# Mutating a minibinder against a PLAT domain-containing protein

The target is a PLAT domain-containing protein.

Target sequence: MAIEWSTHVNTDFYGQDGDYKDNTEKVEFKSGREIEYLKNSLPKKKHTVNLWLKDTGTAKVDGKTEFQHFLDWYETTAKSGTVPCNLTDIITGSGTKQYKVKVTGWTGLRHKEVSLELTEA

Starting binder: SEYLTEEEKKFMRKNVKRLVKKNKHLSKKERREKVYEYLLDFFDDYNEKEVKKKIDKYFDEAQ

This is the structural model for those sequences.
Amino acid sequence: MAIEWSTHVNTDFYGQDGDYKDNTEKVEFKSGREIEYLKNSLPKKKHTVNLWLKDTGTAKVDGKTEFQHFLDWYETTAKSGTVPCNLTDIITGSGTKQYKVKVTGWTGLRHKEVSLELTEA
Amino acid sequence: SEYLTEEEKKFMRKNVKRLVKKNKHLSKKERREKVYEYLLDFFDDYNEKEVKKKIDKYFDEAQ
């Protein structure tokens, strides 16, 4: 079941870059032999995007900044990117797609630039 | 005046440039309104008139 994006966090993604999710899996037997095979017949698209979030001490909702709301949602609701999330299709800008959202890092002080990988689910 | 920190100026300038480019299909008036809508939220603890002055500076530079 797909989850929804946090109502406290904006979705104005930018800097989109595309790639393919790794669509292979490797199995190793006790003998040391390996088999590698495709996980899916069609690879899932992966996108690298950025997002600006507020992290000012004066801009809080329910005692948390936008950045703190995002981290809380990411850890508790999105389960660190393992649960697909409904978002507007980031390529076309319209319609809904499901993405697994993975945080790859952030920089900044009062304004956080968060780096994300969005994998089509 | 020195209303914004250097980090805030860089953030504002980067986002004004990005949003002007993103909204090239809109009129200049509409582009400016899109920029205000986005950035004023990030500076909601500041005086709105002063923030708009800074936005306008960077907006005019980005045209």

All structures and changes in binding described here are computed predictions, not measurements.

## Step 1: E7K

E7K sharply reduces predicted binding, and the starting design remains the running best. In the binder's first helix, Glu7 lies against the target's Leu109 and hydrogen-bonds to its backbone. With lysine, no reliable binding arrangement emerges. A positive charge may be unwelcome so near the target's Arg110.

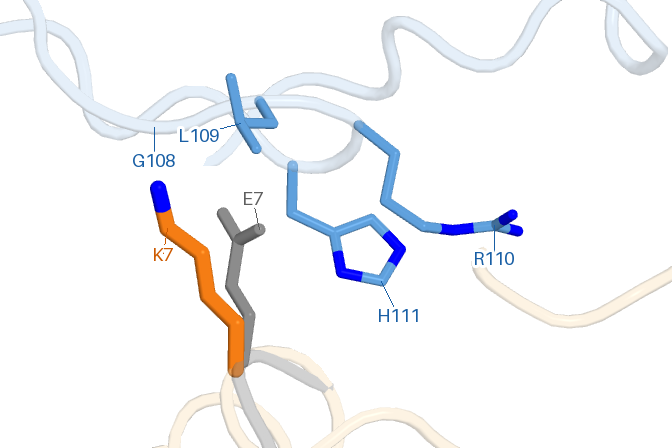
E7K laid onto the earlier pose, with the old side chain gray, the new one orange, and target residues Gly108 to His111 blue. The close-ups each come from a single predicted structure, whose polar contacts are dashed; some don't hold up in repeat predictions, and the text doesn't count them.

## Step 2: T5I, F11M and D44E

Together, T5I, F11M and D44E strengthen the modelled interaction, and all three enter the running best. In the binder's opening loop, Thr5 has no consistent partner, whereas the more hydrophobic Ile5 rests on the target's Leu109 and Arg110. In the first helix, flexible Met11 retains the contact Phe11 makes with the target's Trp52 and trades His111 for Glu113. Glu44, in the loop after the second helix, preserves the salt bridge to the target's Lys54.

The binder also shifts. Its Tyr38 and Leu39 now meet Trp52, its Asn15 loses a hydrogen bond to that residue, and Glu2 replaces Asp45 in pairing with Arg110. No single mutation can be credited.

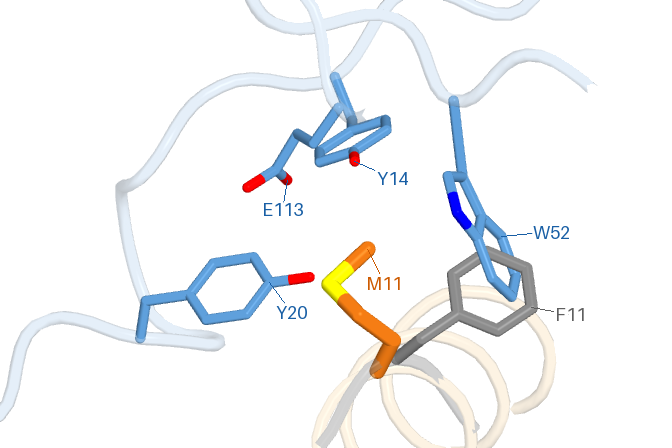
F11M, with the old binder laid onto the new pose, beside the target's Tyr14, Tyr20, Trp52 and Glu113.

## Step 3: Y3W, R18A and F42M

The combination of Y3W, R18A and F42M falls far behind in the prediction and is dropped. The binder's Trp3 gains a backbone hydrogen bond to the target's Arg110, which Tyr3 only grazes. In the first helix, however, Ala18 gives up arginine's salt bridge to the target's Asp12 and its contact with Tyr14. In the second, Met42 retains the target's Trp52, Lys54 and His111 as neighbours but loses Leu53. Either loss could contribute.

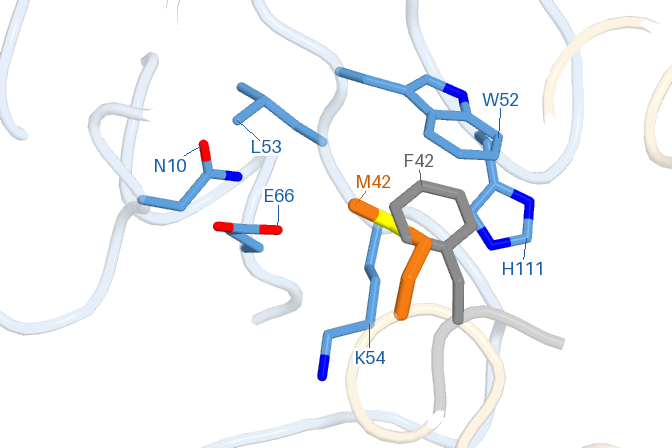
F42M among the target's Asn10, Trp52, Leu53, Lys54, Glu66 and His111.

## Step 4: Y46F

Y46F improves predicted binding and joins the running best. In the loop after the binder's second helix, Tyr46 touches only the target's Arg110, while Phe46 also reaches Thr56 and His111. Removing the hydroxyl probably lets the ring settle closer without burying a polar group. Elsewhere, the binder's Tyr38 gains a hydrogen bond to the target's Asp12, and Ile5 and Glu7 stop packing against Leu109.

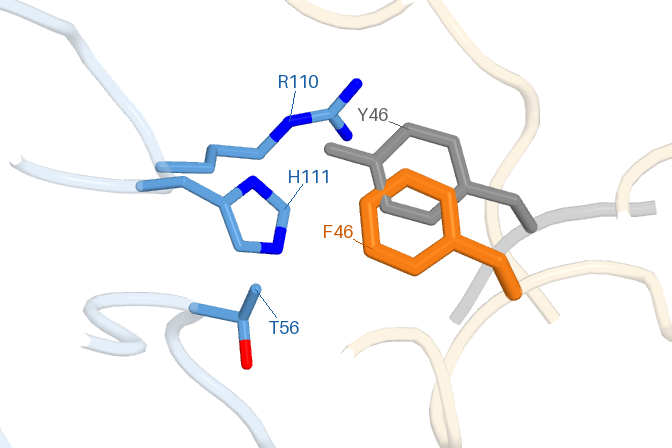
Y46F beside the target's Thr56, Arg110 and His111.

## Step 5: M11V, N15Y and F42M

Predicted binding drops steeply with M11V, N15Y and F42M, so none is kept. The binder's shorter Val11 still touches the target's Trp52 but misses Glu113. Tyr15 adds contact with the target's Tyr14 and hydrogen bonds to the backbone of Asp12 and Trp52. Met42 packs only against Trp52, where phenylalanine also covers Leu53, Lys54 and His111. Thinner packing may outweigh the new bonds, though the effects cannot be separated.

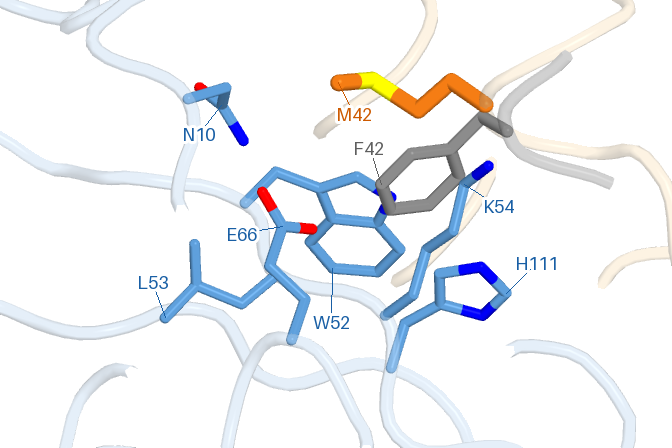
F42M with the target's Asn10, Trp52, Leu53, Lys54, Glu66 and His111.

## Step 6: F43W

F43W makes the modelled interaction much weaker and is set aside. Both rings, just past the binder's second helix, lie against the target's Trp52 and His111. The losses are nearby: the binder's Asp45 gives up hydrogen bonds to the target's Thr56 and Ala59, and Phe46 leaves His111. The larger indole may push this loop out of position.

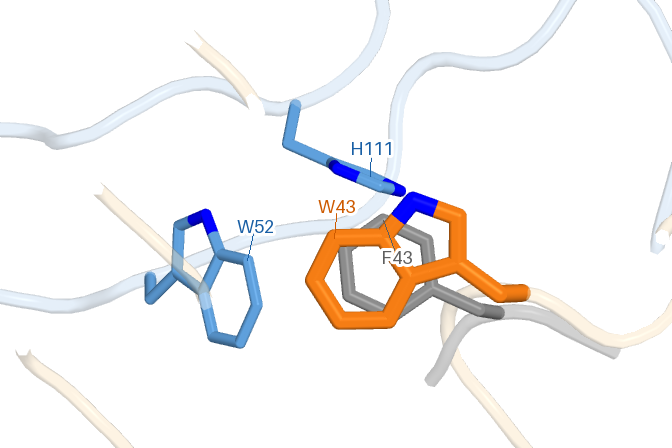
F43W against the target's Trp52 and His111.

## Step 7: R18I

R18I is predicted to impair binding severely, leaving the running best as it is. The binder's Ile18 touches the target's Tyr14 and Gly18 but cannot reproduce arginine's salt bridge to Asp12. The binder's Tyr38 also loses its hold on Asp12 and Trp52. Hydrophobic contact appears to be a poor substitute for the charge pair.

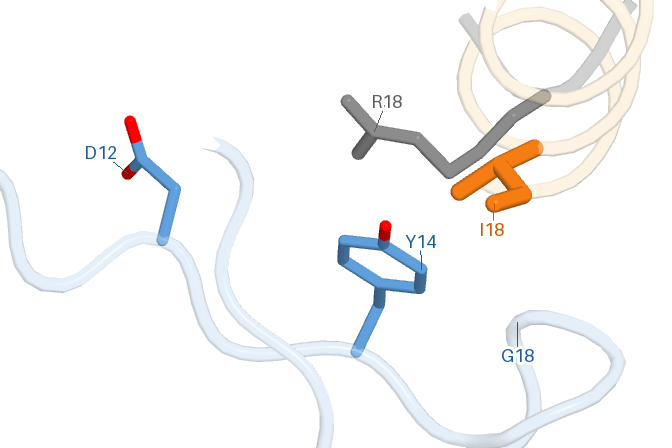
R18I near the target's Asp12, Tyr14 and Gly18.

## Step 8: N15Q

N15Q comes out ahead in the prediction and is carried forward. Like asparagine, glutamine at this site in the binder's first helix rests on the target's Trp52, but it also hydrogen-bonds to Tyr14. The extra methylene plausibly gives the amide the reach it needs. The binder's Phe42 also regains a backbone hydrogen bond to the target's His111.

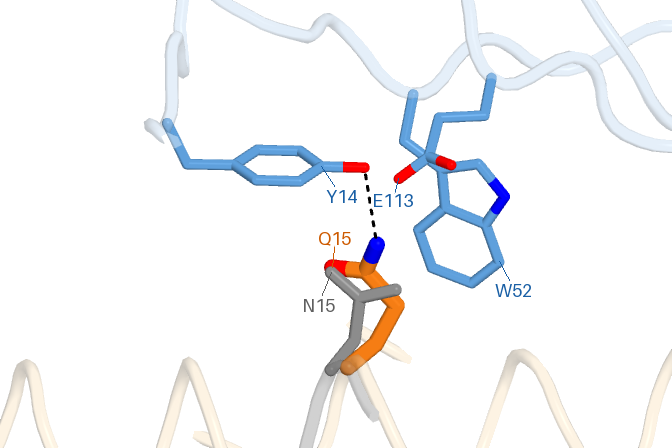
N15Q beside the target's Tyr14, Trp52 and Glu113.

## Step 9: L39N

With L39N, predicted binding is greatly reduced, and leucine stays. Leu39, in the binder's second helix, presses against the target's Trp52. Asn39 finds no lasting partner, and neighbouring Tyr38 loses its hydrogen bond to the target's Asp12. A small polar amide seems ill suited to the hydrophobic cluster around the indole.

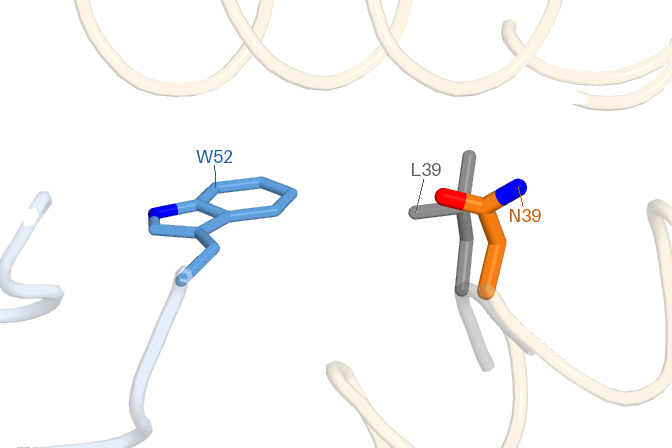
L39N next to the target's Trp52.

## Step 10: Q15L

Q15L weakens the modelled interaction considerably and is not retained. Leucine cannot make the hydrogen bond that the binder's Gln15 forms with the target's Tyr14. The complex has no dependable pose, so individual contacts cannot be assessed, but the result suggests that hydrophobicity alone is insufficient on this side of Trp52.

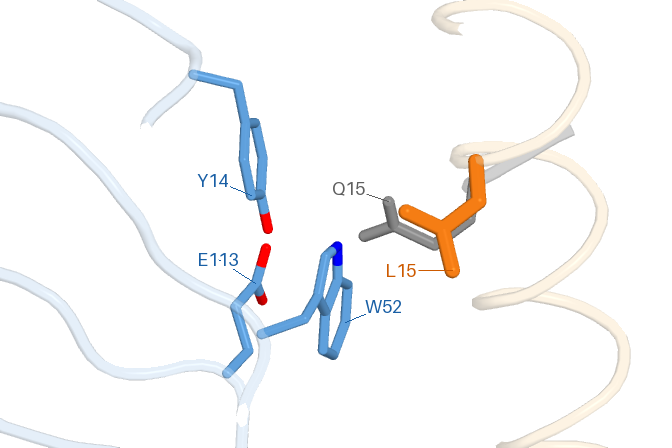
Q15L with the target's Tyr14, Trp52 and Glu113.

## Step 11: F46S

F46S finishes well behind the running best in the prediction and is discarded. The binder's Phe46 lies against the target's Arg110 and His111, whereas little Ser46 only brushes Arg110. The binder's Glu2, Tyr38 and Asp45 also lose polar links to the target's Arg110, Asp12 and Thr56, respectively. The ring may therefore help seat the binder as well as cover surface.

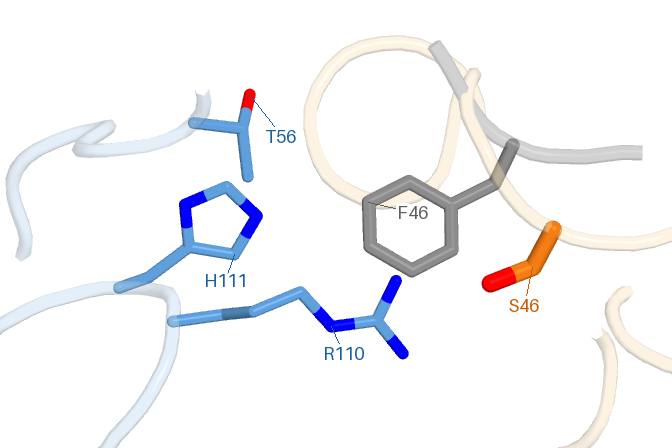
F46S near the target's Thr56, Arg110 and His111.

## Step 12: D45E

D45E leaves predicted binding essentially unchanged, and the running best keeps aspartate. Both acids, in the loop after the binder's second helix, hydrogen-bond to the target's Thr56 and Thr58. Glu45 adds packing against Thr56 and bonds to the backbone of Thr58 and Ala59. The contacts do not explain why these additions bring no gain.

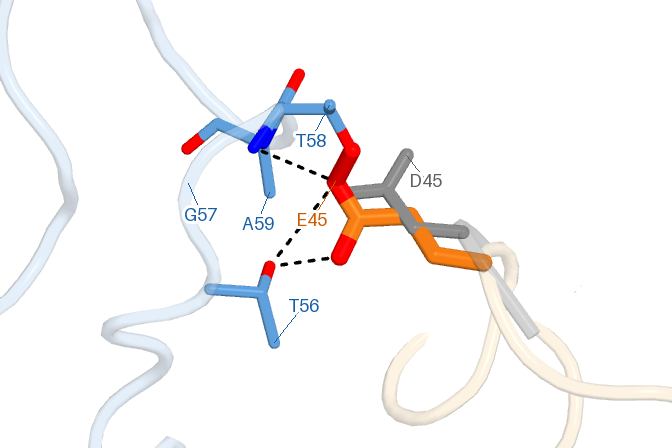
D45E along the target's Thr56, Gly57, Thr58 and Ala59.

## Step 13: R18Y

Predicted binding is much reduced by R18Y, so arginine remains. The binder's Tyr18 keeps contact with the target's Tyr14 and hydrogen-bonds to the backbone of Phe13, but the salt bridge to Asp12 disappears, as does Tyr38's bond to that acid. New contacts from the binder's Glu8 and Lys14 do not compensate. As with isoleucine, the missing charge is a likely cause.

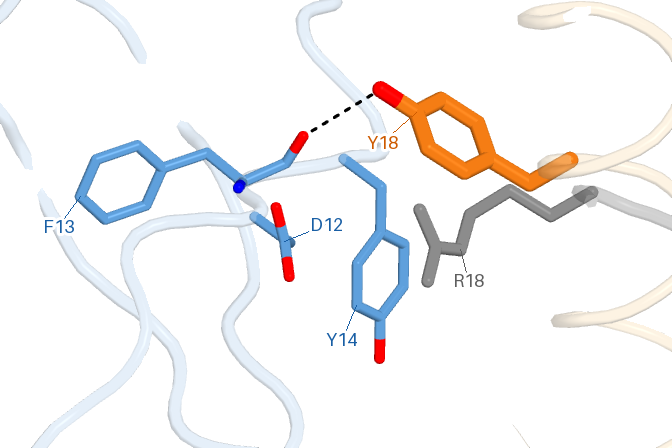
R18Y beside the target's Asp12, Phe13 and Tyr14.

## Step 14: Y38F, F42H and D45S

Y38F, F42H and D45S together are predicted to impair binding heavily, and all are dropped. Lacking a hydroxyl, the binder's Phe38 touches the target's Asp12 without hydrogen-bonding to it. The more polar His42 gains a bond to the backbone of the target's Trp52 but no longer packs against Leu53 or His111. Ser45 keeps the bond to the target's Thr58 and loses the one to Thr56. Each mutation sacrifices something, so the cost cannot be pinned on one.

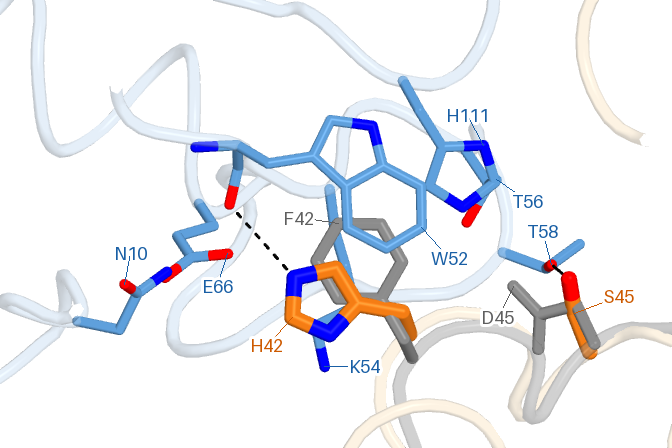
F42H and D45S with the target's Asn10, Trp52, Lys54, Thr56, Thr58, Glu66 and His111.

## Step 15: Q15W

The modelled interaction gets far weaker with Q15W, and glutamine is retained. The binder's Trp15 touches the target's Tyr14 and Trp52 but lacks glutamine's hydrogen bond. The binder's Arg18 and Lys22 both lose their salt bridges to the target's Asp12, suggesting that the bulky ring holds this part of the helix away from its partner.

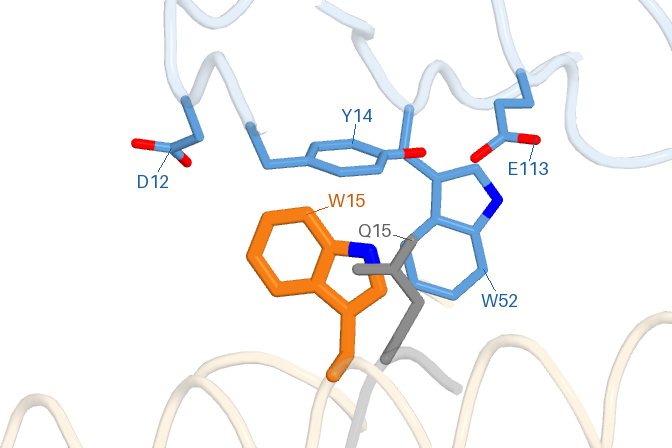
Q15W among the target's Asp12, Tyr14, Trp52 and Glu113.

## Step 16: R18H, Y38E and F43Y

R18H, Y38E and F43Y combine to reduce predicted binding sharply, and none is adopted. The binder's His18 touches the target's Asp12, Tyr14 and Trp52, but offers Asp12 a hydrogen bond in place of a salt bridge. Glu38 loses tyrosine's contacts with Asp12 and Trp52 and may be repelled by the acid. Tyr43 keeps the target's His111 but leaves Trp52, which the binder's Leu39 also releases. The share of each mutation is unknown.

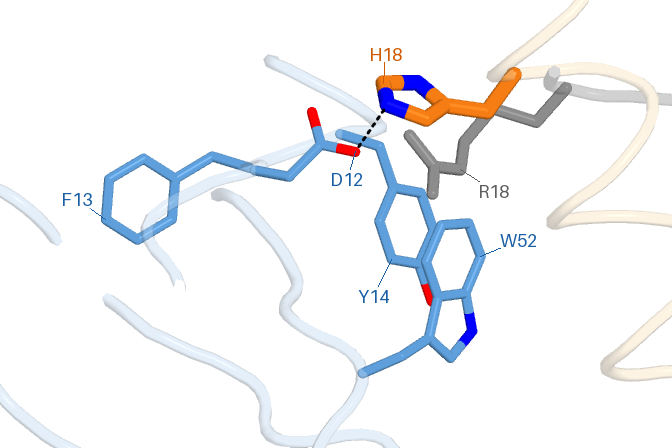
R18H near the target's Asp12, Phe13, Tyr14 and Trp52.

## The resulting design

The best design overall carries T5I, F11M, N15Q, D44E and Y46F. It comes out far ahead of the start in the prediction, with a confidently modelled interface.

Final binder: SEYLIEEEKKMMRKQVKRLVKKNKHLSKKERREKVYEYLLDFFEDFNEKEVKKKIDKYFDEAQ

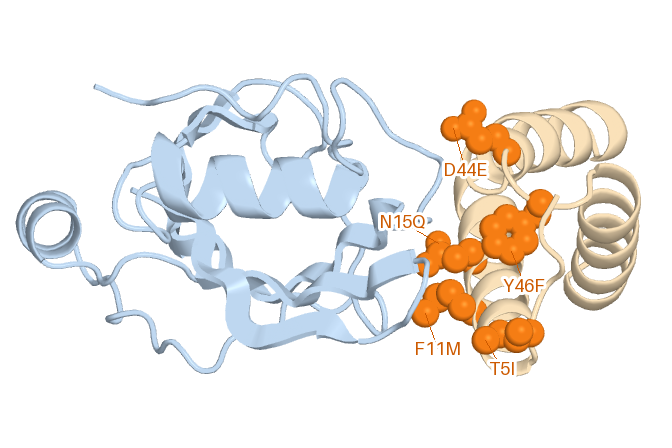
The whole final complex, with the target pale blue, the binder pale orange, and side chains that differ from the start as orange spheres.

## What this target wants from a binder

The predictions favor well-fitted hydrophobic packing around the target's Trp52 and His111. The binder's Met11, Tyr38, Leu39, Phe42 and Phe43 gather at Trp52, while Phe46 covers Arg110 and His111. Leucine at 39 and phenylalanine at 43 and 46 are supported by single mutations. Phe42 is also worth keeping, although it is only ever replaced alongside other mutations.

Around this core, the predictions favor polar groups with suitable reach and charge. The binder's Gln15 bonds to the target's Tyr14, and Arg18, Lys22 and the Tyr38 hydroxyl converge on Asp12. Binder acids at 2 and 8 meet Arg110, those at 41 and 44 meet Lys54, and the binder's Lys14 pairs with Glu113. Either acid serves at 45, beside the target's Thr56 and Thr58.

The modelled results argue against lysine at binder position 7, leucine or tryptophan at 15, uncharged replacements for Arg18, extra bulk at 43, and small polar residues at 39 or 46. New contacts do not assure better predicted binding, especially when they come at the expense of the Asp12 salt bridges or the packing around Trp52.